# Mutating a nanobody against DNA-deoxyinosine glycosylase

The target is a bacterial DNA-deoxyinosine glycosylase: MVKSFQPIITDYSKILILGSMPGEVSLAKHEYYGNPRNKFWRIFYSLMNMEYQVEYEKRYANLLECGWALWDVILSCERQGSLDINIKNAISNDFKELYRRFPGLKIIAFNGTKAYDIYRRQVGLDLKDDLVYHVLPSTSPANTMTFEMKLEKWRVLTQYRFSE

The binder begins as this nanobody: QVQLQESGGGLVQPGGSLRLSCAASGFDFSFAVMSWVRQAPGKGLEVVSDISLRGSRTYYADSVRGRFTISRDNAKNTLYLQMNSLKPEDTAVYYCAKIFHGGFNPDFDYRGPGTQVTVSS

Predicted complex (target, then binder):
């Protein structure tokens, strides 16, 4: 039995990033995208043109400042290793409750196709009417797409500017 | 280690104003999302307002939107809540809170002792 993290989110978050399940390195560190070979944090800082923060707490603070949020689709599952192909008996997180508590969310961006596939099947795309969905290439080291190709695909998220 | 101390509460008539302050120490204030949370008599905790690291993003509960203004001074490590057009239903203990990982969770690990605001004729 492997369990995912609590969300990193505030009441002003607009873009929710969803992975399928944290990898072994991330679980061990208790950090979203904690594997140094995972490209997520490099992509985030490149897209937002911000100074990279070495301290994890400062990284998710910067992410929240930008109106992003982090979670995963899966609450619990059976898995050996970190590969999404090894996920079995997945139980999804409660997105009905998430959207009730955070009605300001507008954009759901899936970090990889596995996250999207599980969400579509177990949660559904009709739970909240005003959501826009993006399926983006996984930032996991298991996805061998180059950093530059991943960055270009993820750049779609920069079109969403939310002013106060 | 984390220290939060609210001040500025008191008794005020309906329609009046108060300014709450929260002095913070023991953490990097400029890298913390901060919140005001209140508890009315016999009620649970309600998030009143959140503010981002630089103040560029704010949230207000519907019950206070347009009447309350959250702000911060990172040079002074101080959080503020300006409360205008106060109503009896704003009567509560007001807490300054540091939003930790999972700010959705109502179990705030770091909050001050609170300051009482009473709105009454």
């Amino acid at each position: 039995m492997v369990k995912s993290f609590q969300p990193i989110i505030t009441d002003y978050s607009k873009i929710l990033i969803l992975g399928s399940m944290p990898g072994e390195v991330s679980l061990a560190k208790h950090e979203y995208y904690g594997n140094p070979r995972n490209k997520f944090w490099r992509i985030f800082y490149s897209l937002m043109n911000m100074e990279y923060q070495v301290e994890y707490e400062k990284r998710y603070a910067n992410l929240l400042e930008c109106g992003w949020a982090l979670w995963d689709v899966i609450l619990s599952c059976e898995r050996q290793g970190s590969l999404d192909i090894n996920i079995k008996n997945a139980i999804s997180n409660d997105f009905k409750e998430l959207y009730r508590r955070f009605p300001g969310l507008k954009i759901i961006a899936f970090n990889g196709t596995k996250a999207y596939d599980i969400y579509r099947r177990q949660v559904g795309l009709d739970l909240k009417d005003d959501l826009v969905y993006h399926v983006l290439p996984s930032t996991s080291p298991a996805n061998t797409m180059t950093f530059e190709m991943k960055l270009e695909k993820w750049r779609v998220l920069t079109q969403y500017r939310f002013s106060e | 280690q984390v220290q939060l101390q609210e001040s500025g509460g008191g008794l005020v008539q309906p329609g009046g104003s108060l300014r709450l302050s929260c002095a913070a120490s023991g953490f990097d204030f400029s890298f913390a999302v901060m919140s005001w949370v209140r508890q009315a008599p016999g009620k649970g905790l309600e998030v009143v307002s959140d503010i981002s690291l630089r103040g560029s993003r704010t949230y207000y509960a519907d019950s206070v939107r347009g009447r309350f203004t959250i702000s911060r001074d990172n040079a002074k490590n101080t959080l503020y809540l300006q409360m205008n057009s106060l109503k009896p239903e704003d009567t509560a203990v007001y807490y300054c809170a540091k939003i930790f990982h999972g700010g959705f969770n109502p179990d705030f690990d770091y909050r001050g002792p609170g300051t009482q605001v009473t709105v009454s004729s």

The site centers on a target helix bearing charged Glu57, Lys58 and Glu65 alongside the more hydrophobic Tyr60, Ala61 and Leu64. It also takes in the target's loop from Gln6 to Tyr12, a patch around Arg101 and Phe102, and the terminal Glu164. Numbering runs sequentially along each chain, without an antibody scheme.

All structures and binding outcomes here are computer predictions, not measurements. Mutations are always in the binder, and each mutant is built on the baseline, the best design so far.

## p.Thr58Ser

Does p.Thr58Ser reduce the binder's affinity for the target?

Yes, predicted affinity decreases, and the baseline stands. Binder Thr58, in CDR2, only grazes target Tyr12 and Glu164, yet with serine the binder has no reliable placement. Those faint contacts do not explain the loss, though threonine's branched side chain may help shape the local backbone.

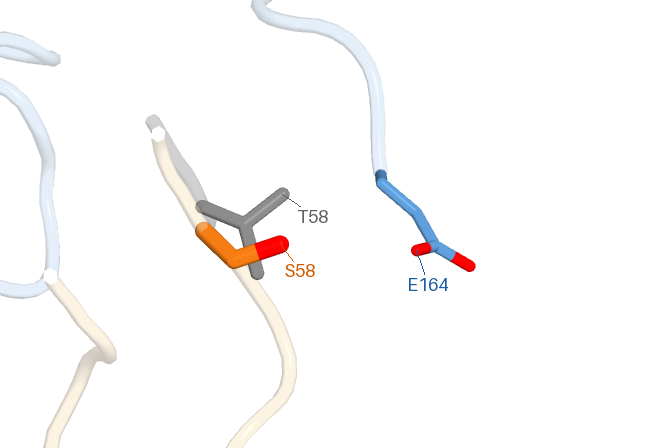
The p.Thr58Ser mutation beside target Glu164, with the old side chain gray, the new one orange and the target residue blue. Only one of the repeated predictions is pictured each time, with dashes for its possible hydrogen bonds; some don't hold up in repeat predictions, and the text doesn't count them.

## p.Tyr59Ala

Would you say the p.Tyr59Ala mutant binds less or more avidly than the baseline?

About equally avidly, by prediction, so it is not kept. Binder Tyr59, in CDR2, rests against target Asp11, and alanine does too, suggesting that the ring is dispensable. Elsewhere, binder Arg54 gains a salt bridge to target Glu65, and binder Phe104 gains contact with target Trp71 and a backbone hydrogen bond to Arg101. Binder His101, however, leaves target Tyr60.

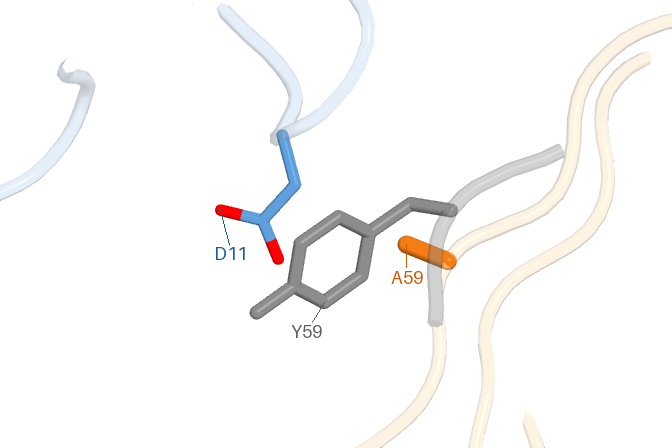
The p.Tyr59Ala mutation with target Asp11.

## p.Asp50Gln

Compare the p.Asp50Gln mutant with the baseline: which binds more tightly?

Neither; they are predicted to be equivalent, and Asp50 stays. This CDR2 aspartate lies against target Tyr12, near the like charge of target Asp11. Neutral glutamine instead hydrogen-bonds to that aspartate's backbone. Binder Arg54, Arg57 and Phe104 gain contacts while binder His101 loses one, so relieving an apparent repulsion brings no net benefit here.

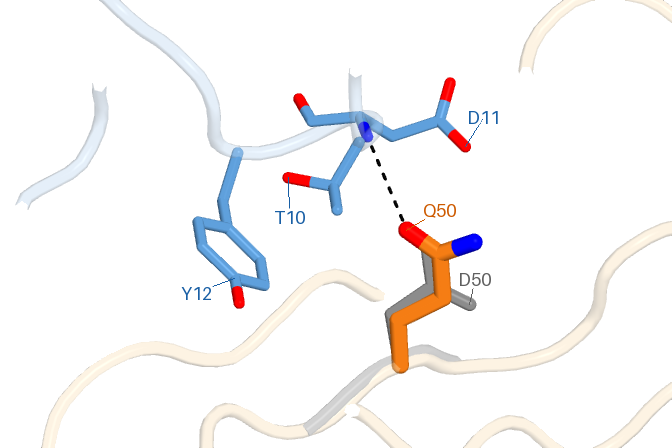
The p.Asp50Gln mutation with target Thr10, Asp11 and Tyr12.

## p.Ser52Lys/p.Tyr59Thr/p.Phe104Arg

Does p.Ser52Lys/p.Tyr59Thr/p.Phe104Arg reduce affinity?

Yes, predicted affinity falls sharply, and all three are discarded. In the baseline's CDR2, Ser52 touches target Tyr12 and hydrogen-bonds to target Glu65, while Tyr59 meets target Asp11. In CDR3, Phe104 lies against target Arg101 and Phe102. The mutant has no convincing bound arrangement. Replacing an aromatic ring with a positive charge beside target Arg101 is a plausible cause, but the mutations are not separated.

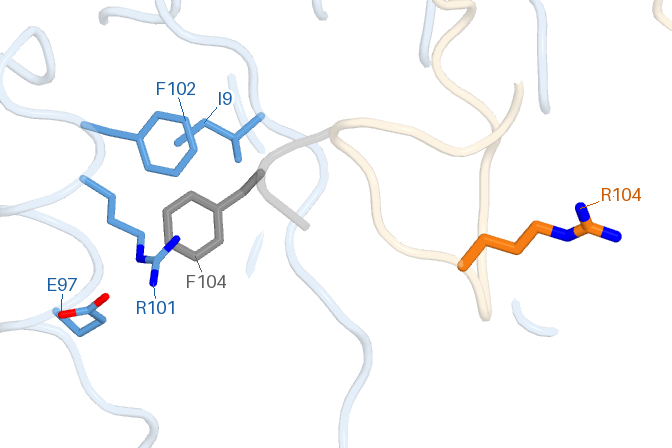
The p.Phe104Arg mutation, overlaid on the earlier design's pose, with target Ile9, Glu97, Arg101 and Phe102.

## p.Ser56Arg/p.His101Tyr/p.Asn105Glu

Can you tell whether the p.Ser56Arg/p.His101Tyr/p.Asn105Glu mutant binds less or more avidly than the baseline?

More avidly, as modelled, and it becomes the baseline. In CDR3, His101 lies against target Tyr60, whereas the larger tyrosine reaches target Thr10 and Leu64. Binder Asn105 has no stable partner, but glutamate forms a salt bridge with target Arg101. In CDR2, Arg56 gives up serine's hydrogen bond to target Glu65 and finds no lasting replacement.

Binder Arg54 also pairs with target Glu65, and binder Thr58 and Tyr59 gain backbone hydrogen bonds to target Tyr12. Binder Val33 loses its packing, and binder Asp50 no longer sits near target Asp11. The new ring contacts and charge pairs probably help, though no single mutation can be credited.

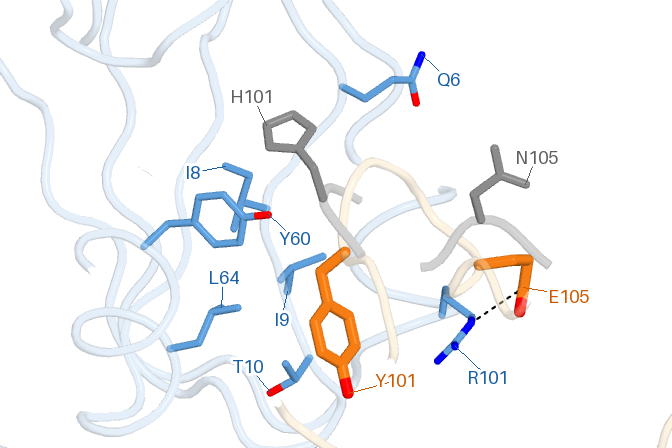
The p.His101Tyr/p.Asn105Glu mutations with target residues including Thr10, Tyr60, Leu64 and Arg101.

## p.Gly102Met/p.Gly103Ser

Set the p.Gly102Met/p.Gly103Ser mutant beside the baseline: which binds more tightly?

The baseline does, by a wide predicted margin, so both CDR3 glycines stay. Binder Gly102 skims target Gln6 and Pro7, and binder Gly103 makes a backbone-to-backbone hydrogen bond with that proline. Methionine reaches target Phe102, but serine loses the hydrogen bond. The binder's backbone bonds to target Tyr12 also disappear, as does the contact of binder Tyr101 with target Leu64. Glycine may allow a close approach that a side chain at 103 prevents, although either mutation could contribute.

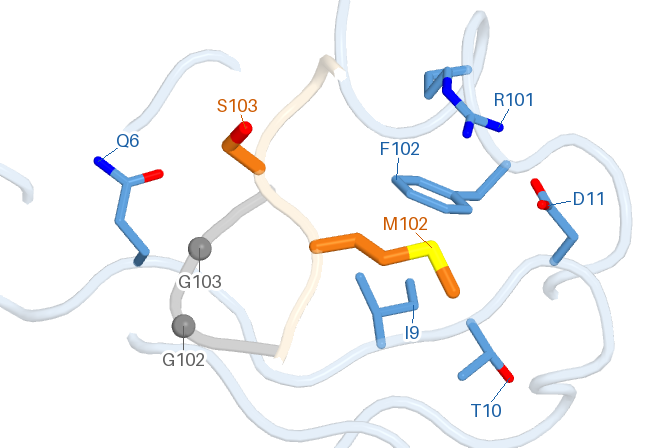
The p.Gly102Met/p.Gly103Ser mutations, with the old binder overlaid on the new pose, near target Gln6, Arg101 and Phe102.

## p.Ser52Asp/p.Gly102His

Does p.Ser52Asp/p.Gly102His weaken binding?

No, predicted affinity increases, and both mutations are carried forward. In CDR3, histidine settles against target Gln6, which glycine only brushes. In CDR2, Ser52 by now makes only slight contact with target Glu65, and aspartate has no consistent partner. Binder Arg54 and Phe104 add packing against target Glu65 and Phe102, respectively, while binder Leu53, Arg57 and Thr58 lose hydrogen bonds. The added packing may outweigh those losses, and binder position 102 evidently has room for a side chain.

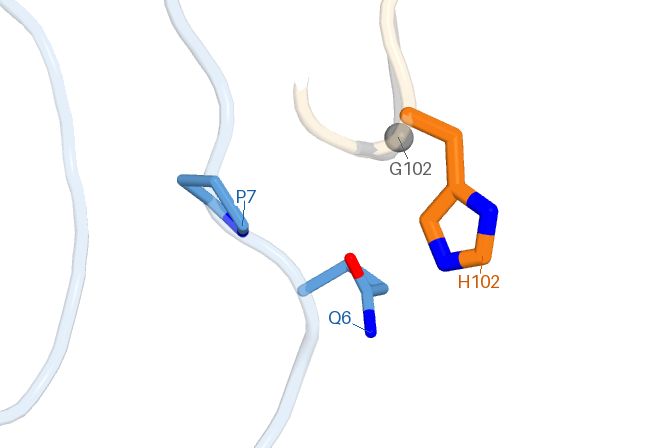
The p.Gly102His mutation with target Gln6 and Pro7.

## p.Asp28Ala/p.Arg57Tyr

Would you expect the p.Asp28Ala/p.Arg57Tyr mutant to bind less or more avidly than the baseline?

Far less avidly, in the prediction, and it is dropped. Binder Asp28, in CDR1, forms a salt bridge with target Lys58, and binder Arg57, in CDR2, lies against target Glu164. The mutant cannot be placed with confidence. Each mutation removes a charge that complements its neighbor on the target, so either or both could be responsible.

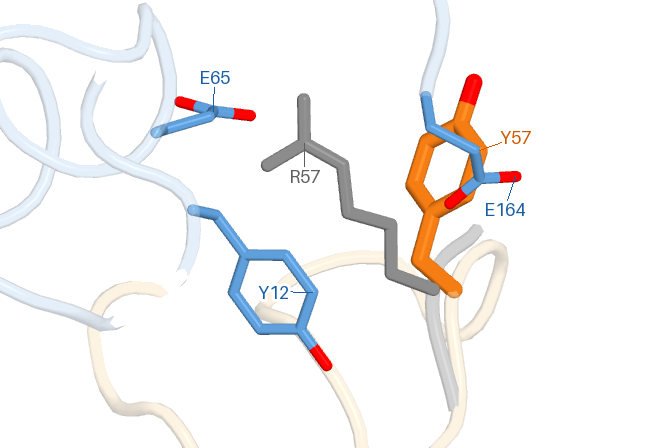
The p.Arg57Tyr mutation, overlaid on the earlier design's pose, with target Tyr12, Glu65 and Glu164.

## p.Arg57His

Compare the p.Arg57His mutant with the baseline: which holds the target more tightly?

The baseline is predicted to bind much more tightly, and it stays. Histidine at this CDR2 position rests on target Tyr12 instead of Glu164. Being shorter and mostly neutral, it probably suits these acidic surroundings less well than arginine. The same reasoning fits tyrosine in the previous mutant.

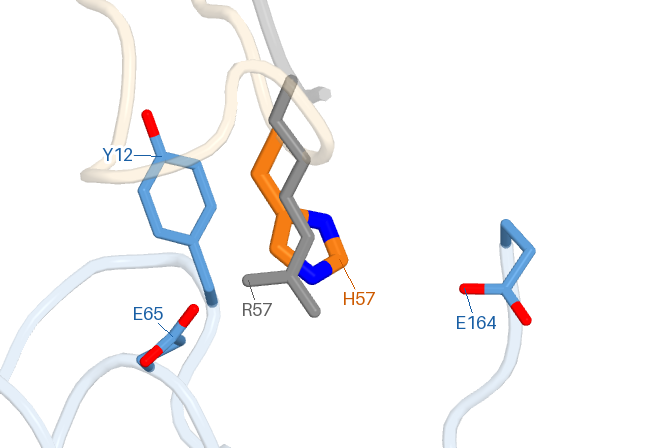
The p.Arg57His mutation with target Tyr12, Glu65 and Glu164.

## p.Arg54Tyr/p.Glu105Asn

Does p.Arg54Tyr/p.Glu105Asn lower affinity?

Yes, computed affinity drops steeply, and neither mutation is kept. Tyrosine in CDR2 still touches target Glu65 but cannot reproduce arginine's salt bridge, and binder Asp52 now sits near that same negative charge. In CDR3, asparagine trades the salt bridge with target Arg101 for a glancing contact. Losing two charge pairs is the likely cost, with the share of each unknown.

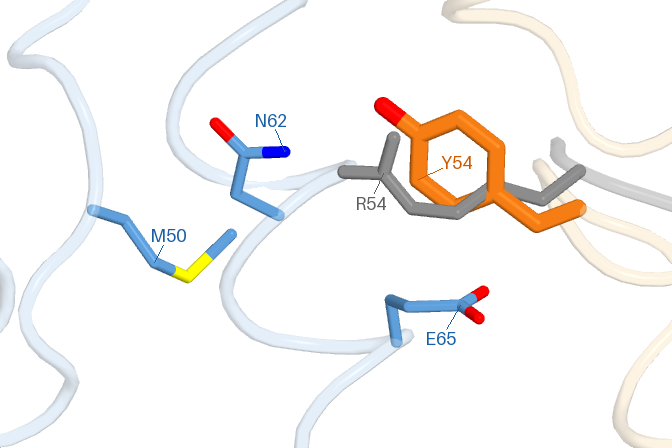
The p.Arg54Tyr mutation with target Met50, Asn62 and Glu65.

## p.Arg54Ser

Can you say whether the p.Arg54Ser mutant binds less or more avidly than the baseline?

Much less avidly, as computed, so arginine remains. Binder Arg54 offers target Glu65 both a long surface to lean on and an opposite charge. Small, neutral serine supplies neither, and no dependable complex emerges. This single mutation shows that the CDR2 arginine matters in its own right.

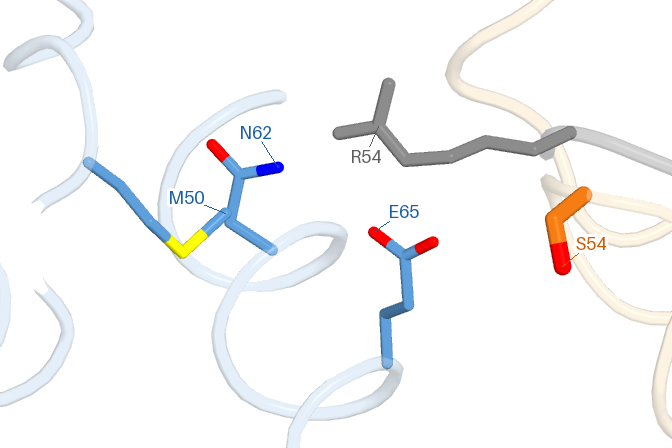
The p.Arg54Ser mutation with target Met50, Asn62 and Glu65.

## p.Arg54Asn

Between the p.Arg54Asn mutant and the baseline, which binds more tightly?

The baseline does, by a large computed margin, and it is retained. Asparagine can donate hydrogen bonds, but it cannot replace the salt bridge to target Glu65, and the binder's placement is again uncertain. Polarity alone seems insufficient at this CDR2 position.

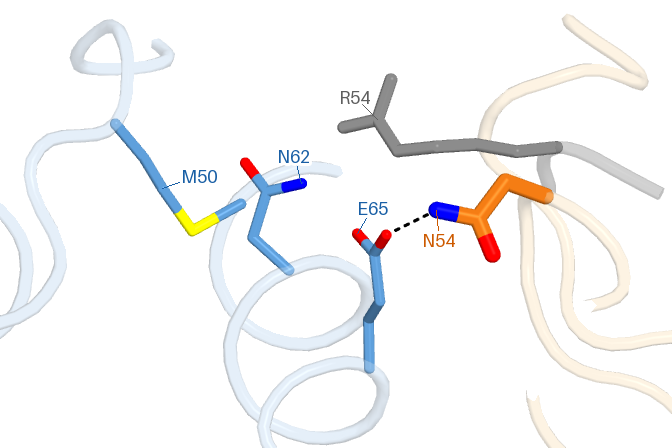
The p.Arg54Asn mutation with target Met50, Asn62 and Glu65.

## p.Phe31Glu

Does p.Phe31Glu reduce the binder's affinity?

Yes, predicted affinity decreases greatly, and the mutation is rejected. Binder Phe31, in CDR1, lies against target Gln53 and Lys58. Glutamate could in principle pair with the lysine, yet the mutant finds no well-defined position. The ring probably covers the hydrocarbon portions of these side chains, a reminder that polar residues also offer nonpolar surface.

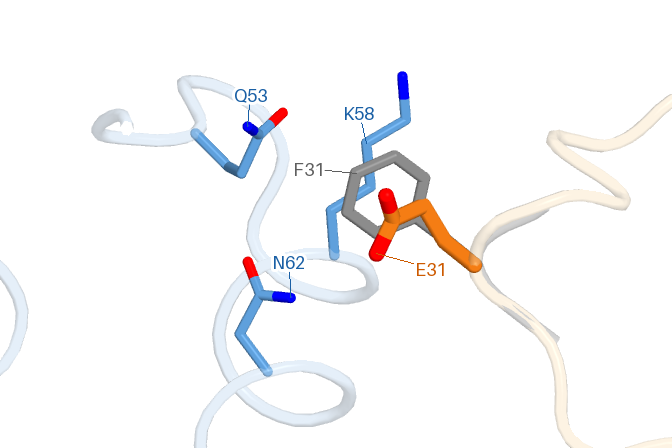
The p.Phe31Glu mutation, overlaid on the earlier design's pose, with target Gln53, Lys58 and Asn62.

## p.Val33Phe

Would you say the p.Val33Phe mutant binds less or more avidly than the baseline?

Far more avidly, by prediction, and it becomes the baseline. Binder Val33, in CDR1, has no persistent target contact at this stage. Phenylalanine reaches target Ala61, Leu64 and Glu65, apparently filling a gap over the helix with hydrophobic surface. Binder Phe31 also gains target Ala61, and binder Arg54 adds a backbone hydrogen bond to target Glu65. The gain belongs to this one mutation, and it comes even though binder Asp52 ends up near the like charge of target Glu65.

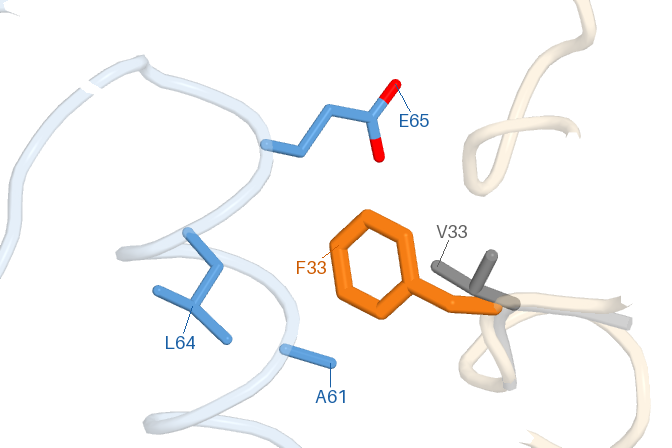
The p.Val33Phe mutation with target Ala61, Leu64 and Glu65.

## p.Asp28Ile/p.Phe31Leu/p.Arg54Lys

Compare the p.Asp28Ile/p.Phe31Leu/p.Arg54Lys mutant with the baseline: which binds more tightly?

The baseline is modelled as far tighter, so it stands. In CDR1, isoleucine removes the charge that pairs with target Lys58, and leucine replaces a ring spanning target Gln53, Lys58, Ala61 and Asn62. In CDR2, lysine keeps the positive charge but lacks the forked group that arginine offers target Glu65. With no trustworthy arrangement for the mutant, the loss cannot be divided among the three.

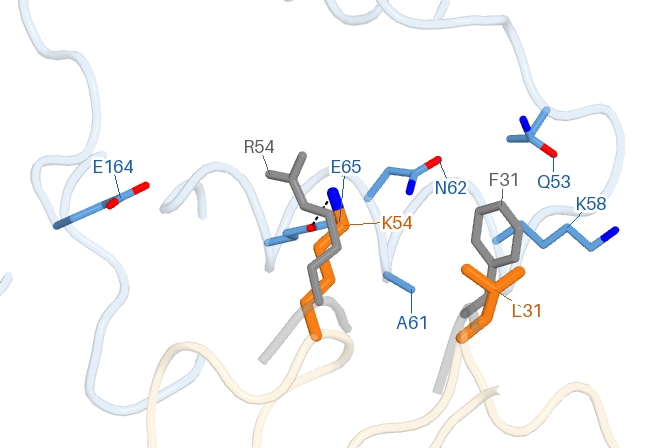
The p.Phe31Leu/p.Arg54Lys mutations with target residues including Gln53, Lys58, Ala61, Asn62 and Glu65.

## p.Arg56Tyr

Does p.Arg56Tyr reduce affinity?

No, predicted affinity seems steady, and the baseline keeps Arg56. This CDR2 arginine only brushes target Glu164, and tyrosine makes no lasting contact. Unlike the binder's arginines at 54 and 57, it appears peripheral.

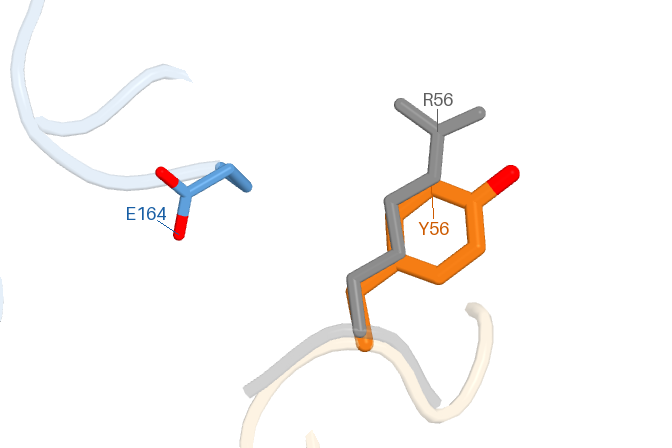
The p.Arg56Tyr mutation with target Glu164.

## p.Asp52Ser

Can you tell whether the p.Asp52Ser mutant binds less or more avidly than the baseline?

About equally avidly, as modelled, so Asp52 stays. Restoring serine in CDR2 replaces a like-charge contact with a hydrogen bond to target Glu65. However, binder Phe31 loses target Ala61, and binder Phe100 and Tyr101 lose contacts with target Tyr60, perhaps cancelling the benefit. The tie hints that histidine drives the earlier p.Ser52Asp/p.Gly102His gain, though the background now differs.

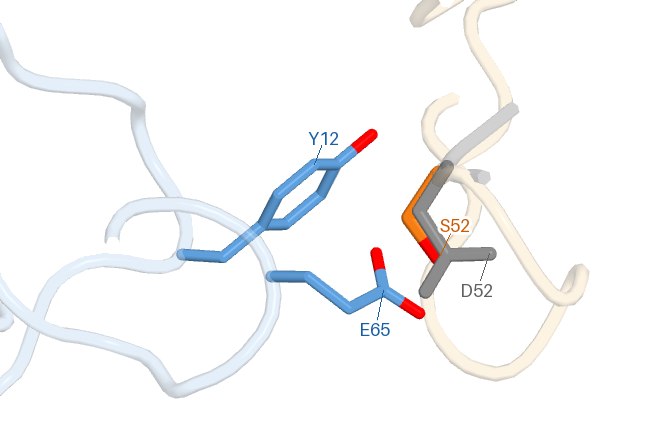
The p.Asp52Ser mutation with target Tyr12 and Glu65.

## The resulting design and what the target wants

The best design carries p.Val33Phe/p.Ser52Asp/p.Ser56Arg/p.His101Tyr/p.Gly102His/p.Asn105Glu. Its interface is confidently modelled, and it is predicted to bind far better than the starting nanobody.

Its sequence is: QVQLQESGGGLVQPGGSLRLSCAASGFDFSFAFMSWVRQAPGKGLEVVSDIDLRGRRTYYADSVRGRFTISRDNAKNTLYLQMNSLKPEDTAVYYCAKIFYHGFEPDFDYRGPGTQVTVSS

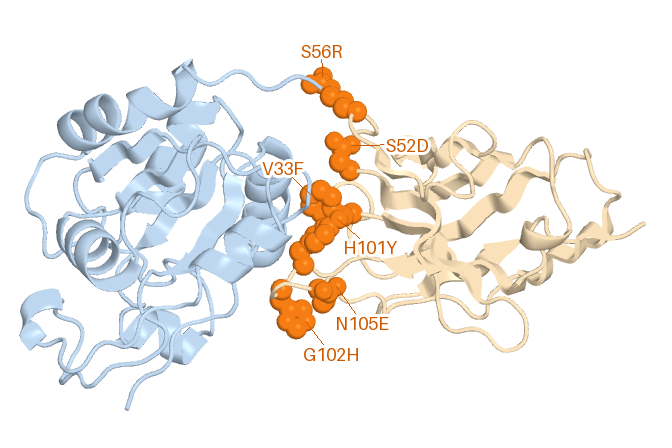
The whole final complex, with the target pale blue, the binder pale orange and side chains that differ from the start as orange spheres.

The predictions favor aromatic side chains over the target helix. Binder Phe33, the clearest single gain, covers target Ala61 and Leu64, while binder Phe31 lies along target Lys58. In CDR3, Tyr101 spans target Thr10 and Leu64, and Phe104 nestles among target Pro7, Trp71, Leu98 and Phe102, though neither position is tested alone.

They also favor complementary charges around these rings. The evidence is strongest for binder Arg54 and Arg57, which finally engage target Glu65 through a salt bridge and a hydrogen bond to its backbone, respectively. Combined mutants support acidic binder residues at 28 and 105, facing target Lys58 and Arg101, and glycine at 103, against target Pro7.

Binder positions 50, 52, 56 and 59 each tolerate the single substitution tried. The predictions argue against removing the arginines at 54 and 57, putting a charge in place of a well-packed ring and, more tentatively, adding a side chain at 103, where the two backbones meet.